Side-chain changes in a minibinder against an XRE family regulator

A leucine on one of the target's helices sits in the middle of this binding site, with aromatic and aliphatic side chains from the binder gathered around it. The target is an XRE family transcriptional regulator from Alphaproteobacteria, possibly a single domain of it, and the binder is a helical miniprotein of 94 residues.

Target sequence: MDEVEERRHVVLRNLAVHAGAARGRLRLSLDAAARLACLAPEVLAAIENGSDCASSLTVATHLALFLGLTELGLPRPRPAGME

Starting binder: SREVRAMAEQLVAYAEDNNNIFEQMLDKGDREAALRILGIMLDKLIHEHGGRISRAEKAEFVRLAREAVDNSERLSPRVKDLLREFLDRLERAN

Co-folded model of the target and the binder:
Amino acid sequence: MDEVEERRHVVLRNLAVHAGAARGRLRLSLDAAARLACLAPEVLAAIENGSDCASSLTVATHLALFLGLTELGLPRPRPAGME
Amino acid sequence: SREVRAMAEQLVAYAEDNNNIFEQMLDKGDREAALRILGIMLDKLIHEHGGRISRAEKAEFVRLAREAVDNSERLSPRVKDLLREFLDRLERAN
């Protein structure tokens, strides 16, 4: 188990706690949020209920960003050329 | 450049593929959230293309994306307006 795998588990745990509420603040159905995040709806549902163990760190990170979850300890990329 | 054009076309294609969802967000008054989602998608595209674009590349992106929006037959007028606002804000953000 390396640092990437540990990070993946941390992000997925934080998504399980926060993603449903974040989606609710956006007033998006599960299906709509999944489509915007480029995920199958069943994958998003599994992430939200804490049962997903297969999503990559990249996938989990992008979902957290799509939901506006900056408190997950993720690096927030600055758009290039924006200062 | 060819990479910048691809990113511009990819952003517009994303909006085309999700036109109905963006329309639903606009119906609910969620314009700012829709703009943020477009920003997140652009950040993802930039990351996939090396993680950085220069100031000149940003200007080229905005120009090409505006062109793609204007030429789109799949975007509704309201989603076109949303994208134009996104691009206006991106252009002003220096």

That leucine is target L36, and binder Y14, N18, I21, F22 and I37 all rest against it. The end of the binder's first helix and the following loop meet target R27, the second helix lies along target H62, L65 and F66, and the C-terminal end reaches target M82.

All structures and changes in binding here come from computation, not from measurement. Each variant is compared with the parent, meaning the best design so far, and its mutations are carried forward only where stated.

The first variant, Y14M, has far weaker predicted binding. In the parent, this first-helix tyrosine lies against target L36 and hydrogen-bonds to its backbone. With methionine, the model finds no reliable placement for the binder. Methionine has neither the ring nor the hydroxyl, and either loss could be responsible.

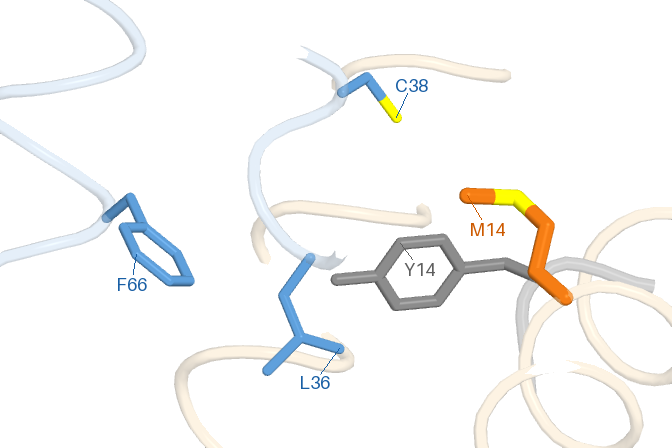
Y14M beside target L36, C38 and F66, with the old side chain in gray, the new one in orange and target residues in blue. These views use one predicted model apiece and draw its polar contacts as dashes; the description keeps to bonds found in a majority of the models.

K58Q, in the third helix, is predicted to be harmless. The lysine only grazes target G81 and M82, and the glutamine makes no lasting contact, so there appears to be little here to lose.

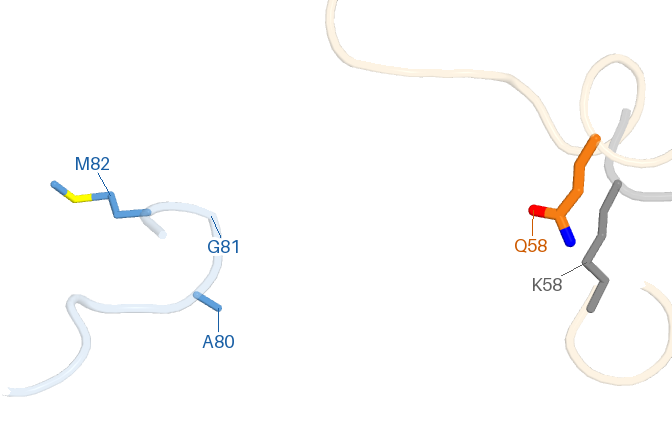
K58Q with target A80, G81 and M82.

I21Y brings a large predicted loss. The isoleucine, on the first helix, nestles against target A32, R35 and L36, whereas the tyrosine variant has no dependable bound arrangement. A long, rigid aromatic side chain is probably too much for this space between helices.

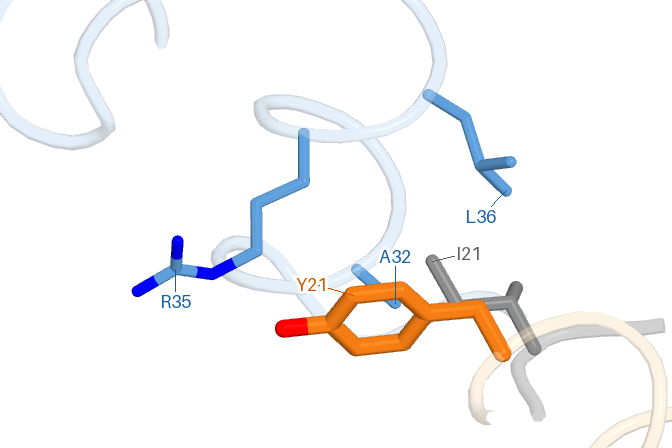
I21Y beside target A32, R35 and L36.

With I21M, the design is much less likely to bind, by the model. Again the packing on target A32, R35 and L36 gives way to an uncertain complex. Methionine is nonpolar and close to isoleucine in volume, so the two replacements together suggest that the compact, branched shape matters as well as size.

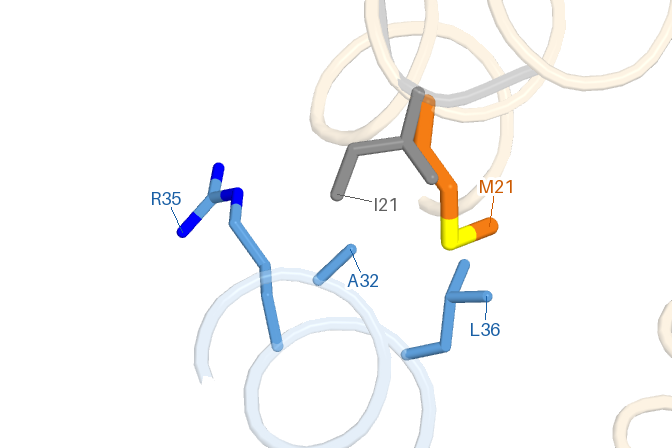
I21M laid onto the parent's pose, with target A32, R35 and L36.

I46F, in the second helix, leaves predicted binding about the same. The isoleucine just brushes target A80, and the phenylalanine finds no steady partner. Binder L90 also loses its packing against target M82, which suggests that this outlying contact contributes little.

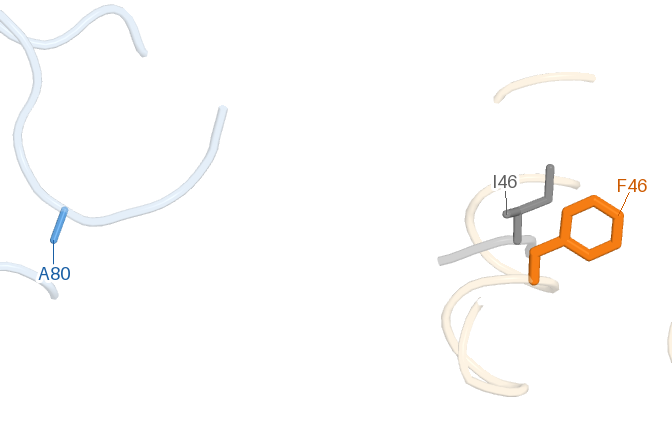
I46F near target A80.

The pair K58L+A93L is predicted to be neutral. Binder K58 gives up its glancing approach to target G81 and M82, and A93, in the binder's tail, gives up its packing on M82. Neither leucine engages the target, the binder shifts, and its L90 also leaves M82. Added nonpolar surface presumably does little unless it has something to cover.

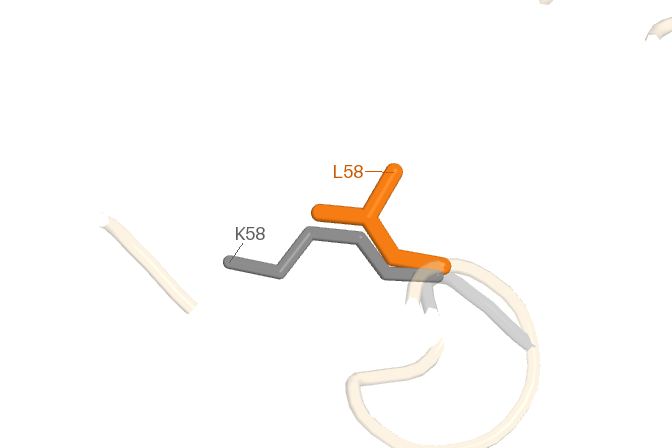
K58L, with the parent laid onto the variant's pose.

Y14L is predicted to be very harmful. In place of the tyrosine's packing and hydrogen bond at target L36, there is no trustworthy complex to inspect. Since leucine fares like methionine, hydrophobic character alone seems insufficient at this position.

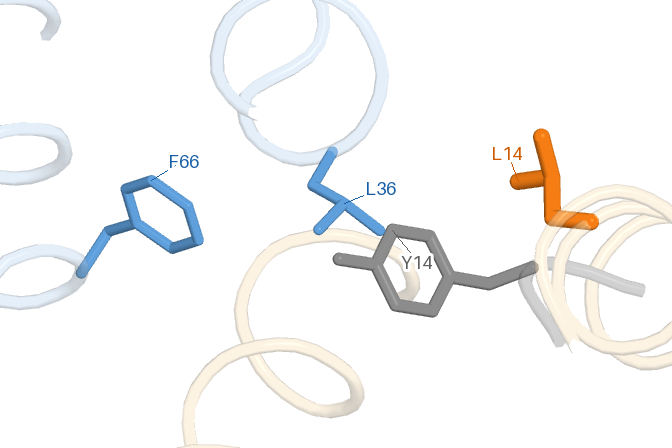
Y14L beside target L36 and F66.

A33L gives neither a predicted gain nor a loss. The alanine, early in the second helix, hardly reaches target L26, while the longer leucine packs against it and the binder shifts. The contacts do not explain why this extra packing brings no benefit.

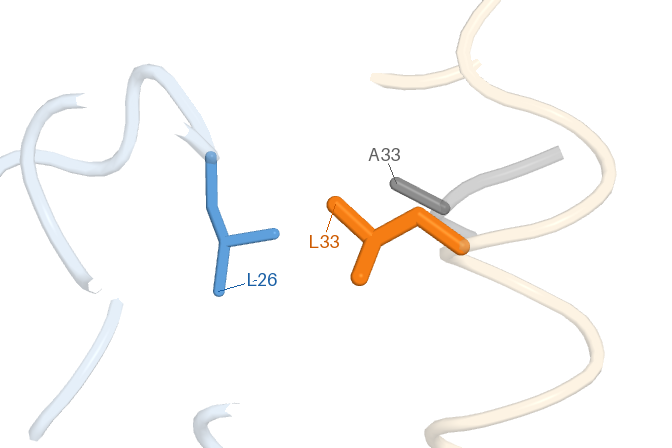
A33L next to target L26.

Predicted binding is essentially unchanged by I53W. This position lies in a binder loop, and neither isoleucine nor the much larger tryptophan holds a contact with the target from there.

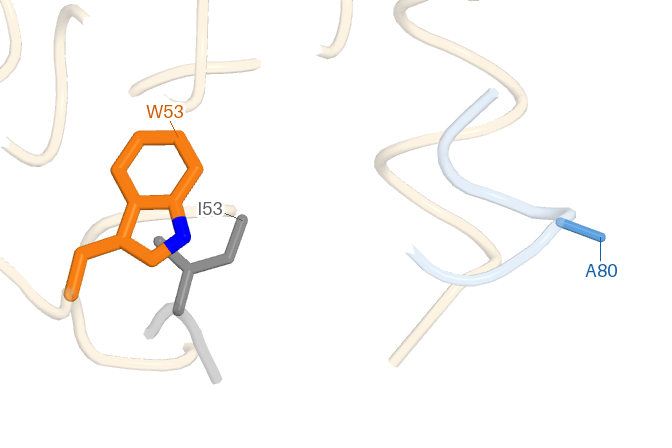
I53W with target A80.

I46L is predicted to be harmless. The faint contact with target A80 disappears, as it does with phenylalanine, so binder position 46 seems to lie outside the working interface.

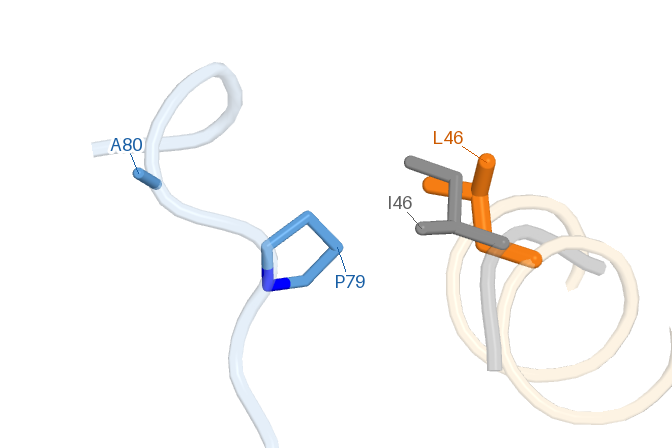
I46L with target P79 and A80.

For F22N, predicted binding is far weaker. The phenylalanine on the first helix presses against target L36, and with asparagine the model cannot settle on how the proteins meet. A small polar amide is likely a poor substitute for a ring that covers a leucine.

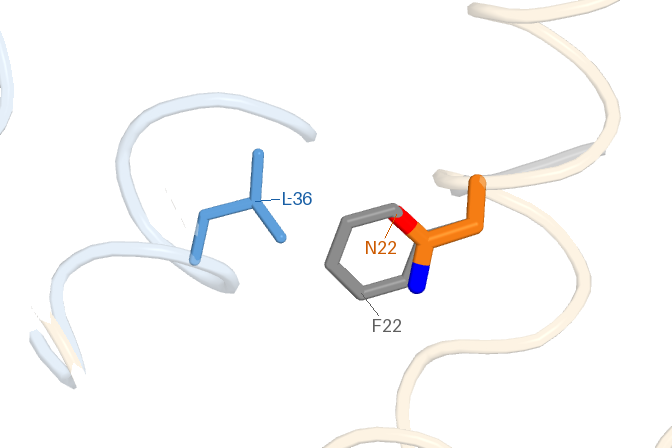
F22N laid onto the parent's pose, with target L36.

I37F leaves the design about as likely to bind, by the model. The second-helix isoleucine contacts target L36 and F66, and phenylalanine keeps both while also reaching target L28. The binder shifts, and its L90 comes off target M82. There seems to be room for a ring here, but no advantage in one, and the starting design is still the parent.

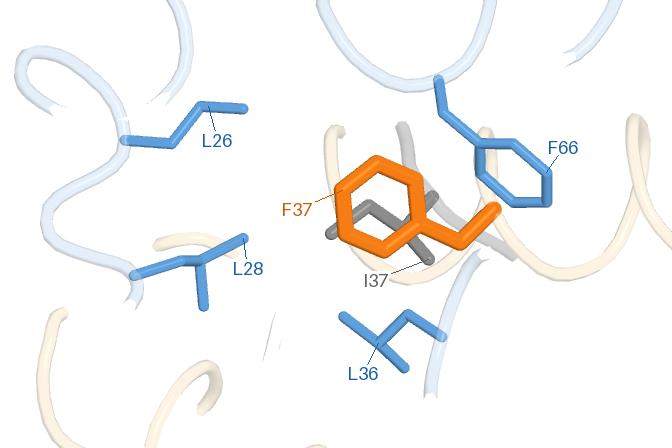
I37F among target L26, L28, L36 and F66.

K28R produces a large predicted gain. The lysine, at the end of the first helix, forms hydrogen bonds with target R27 that involve each residue's backbone. The arginine instead packs against R27, bringing two positive charges close, while binder L90 loses target M82. Arginine's flat guanidinium groups can stack despite their like charge, which may contribute, though the contacts do not fully explain so large a change. This variant becomes the parent.

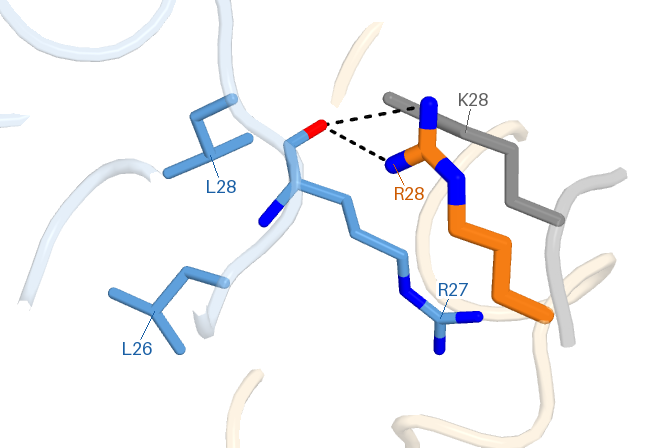
K28R beside target L26, R27 and L28.

Adding D30Q makes predicted binding stronger. This loop aspartate forms a salt bridge with target R27 in the starting design, but in the current parent it merely skims target L26. Glutamine hydrogen-bonds to the L26 backbone. It is longer than aspartate and its amide can donate a hydrogen bond, which plausibly suits an exposed backbone carbonyl. The parent now carries K28R+D30Q.

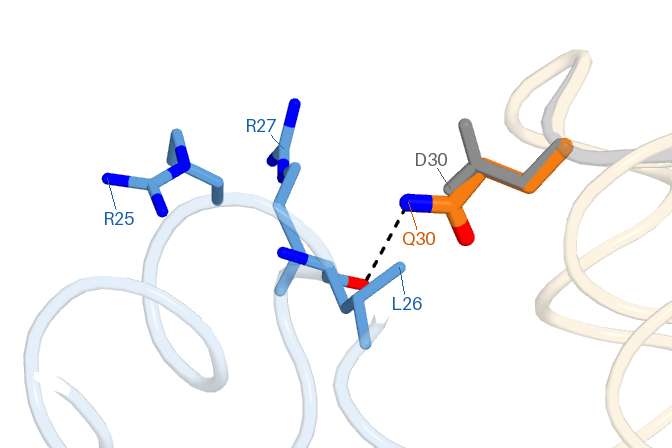
D30Q with target R25, L26 and R27, the parent laid onto the variant's pose.

K44L, in the second helix, results in a predicted loss. Both lysine and leucine pack against target H62, so the contacts offer no clear cause. Lysine's longer reach and charged tip may be a better match for the surroundings of a polar histidine.

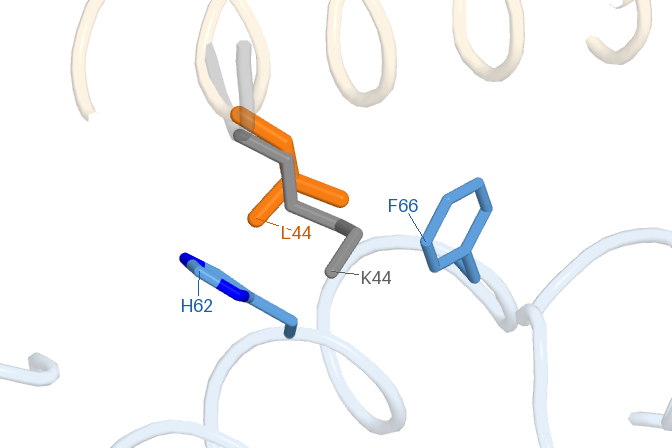
K44L beside target H62 and F66.

F22D makes the design far less likely to bind, by the model. The parent's ring covers target L36, while the aspartate variant yields no convincing bound structure. Burying a charge is costly, but neutral asparagine also fares badly, so the shared cause is more probably the loss of a large nonpolar side chain.

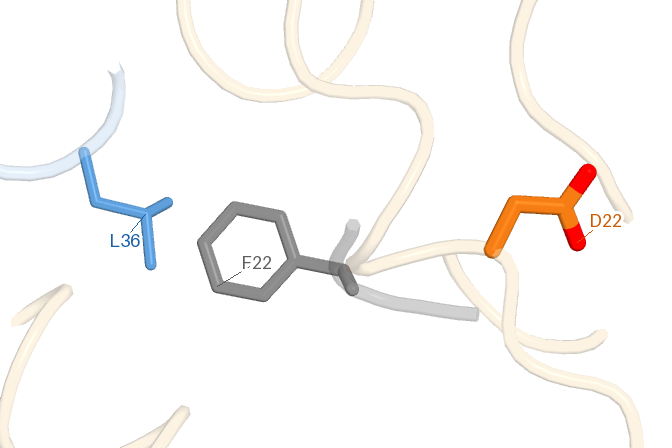
F22D laid onto the parent's pose, with target L36.

I40F+D43R, both in the second helix, is predicted to be helpful. The isoleucine packs against target L65 and F66, and phenylalanine extends that coverage to target A37 and H62. The aspartate has no steady partner, whereas arginine lies against target L65 and P77.

The binder also shifts. Its R28 and Q30 gain hydrogen bonds to the backbones of target L26 and R25, respectively, and its K44 reaches target C38. Meanwhile, binder I21 leaves target R35 and binder I37 leaves target L36. Fuller coverage of a largely nonpolar patch is a reasonable explanation for the predicted gain, but neither mutation is tested alone, so neither can take the credit. Both join the parent.

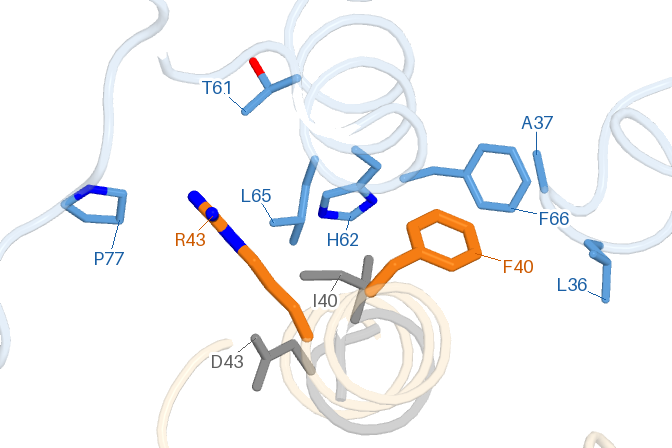
I40F+D43R with target L36, A37, T61, H62, L65, F66 and P77.

D17M+G39Y leads to a large predicted loss. Binder position 17, in the first helix, hydrogen-bonds to target R35 through its backbone, and methionine preserves that bond. The second-helix glycine only just reaches target L65, and tyrosine makes no stable contact. Elsewhere, binder I37 regains target L36, but hydrogen bonds are lost from binder N18 to target R35, and from binder R28 and Q30 to the backbones of target L26 and R25. Removing a negative charge near R35 or adding bulk in place of glycine could each disturb the fit, and this variant cannot distinguish them. Neither mutation is kept.

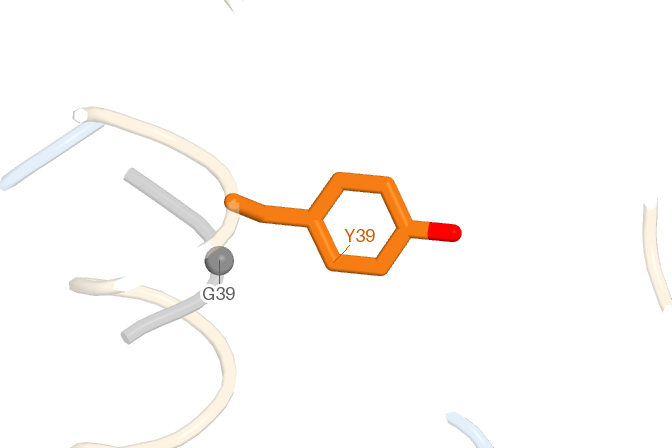
The G39Y mutation on the binder.

The best design overall is K28R+D30Q+I40F+D43R, with far stronger predicted binding than the start and a confidently modelled interface.

Final binder: SREVRAMAEQLVAYAEDNNNIFEQMLDRGQREAALRILGFMLRKLIHEHGGRISRAEKAEFVRLAREAVDNSERLSPRVKDLLREFLDRLERAN

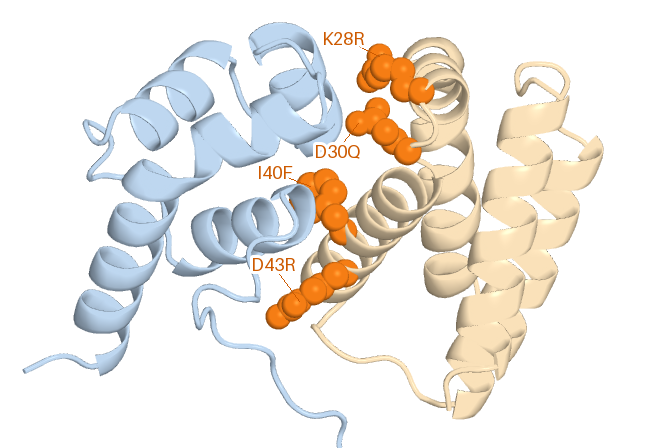
The whole final complex, with the target in pale blue, the binder in pale orange and the side chains of K28R+D30Q+I40F+D43R as orange spheres.

Against this target, the predictions favor a closely fitted nonpolar surround for target L36. On the binder, that means tyrosine at 14, offering both a ring and a hydrogen bond to the target's backbone, compact isoleucine at 21, and phenylalanine at 22. They disfavor methionine or leucine at 14, tyrosine or methionine at 21, and small polar or acidic residues at 22. Alongside this core, binder N18 and the backbone of D17 hold target R35.

At target R25, L26 and R27, the predictions favor long hydrogen-bond donors that can reach the backbone, namely arginine at binder position 28 and glutamine at 30. Over target H62, L65 and F66, they favor phenylalanine at 40 together with arginine at 43, and lysine over leucine at 44. They argue against combining methionine at 17 with tyrosine at 39. Larger nonpolar residues at binder positions 33 and 37 add contacts without a predicted gain, and the mutations tried at the outlying positions 46, 53, 58 and 93 make little difference. The favored binder keeps its fit around target L36 intact, with hydrogen bonds on one flank and broad packing on the other.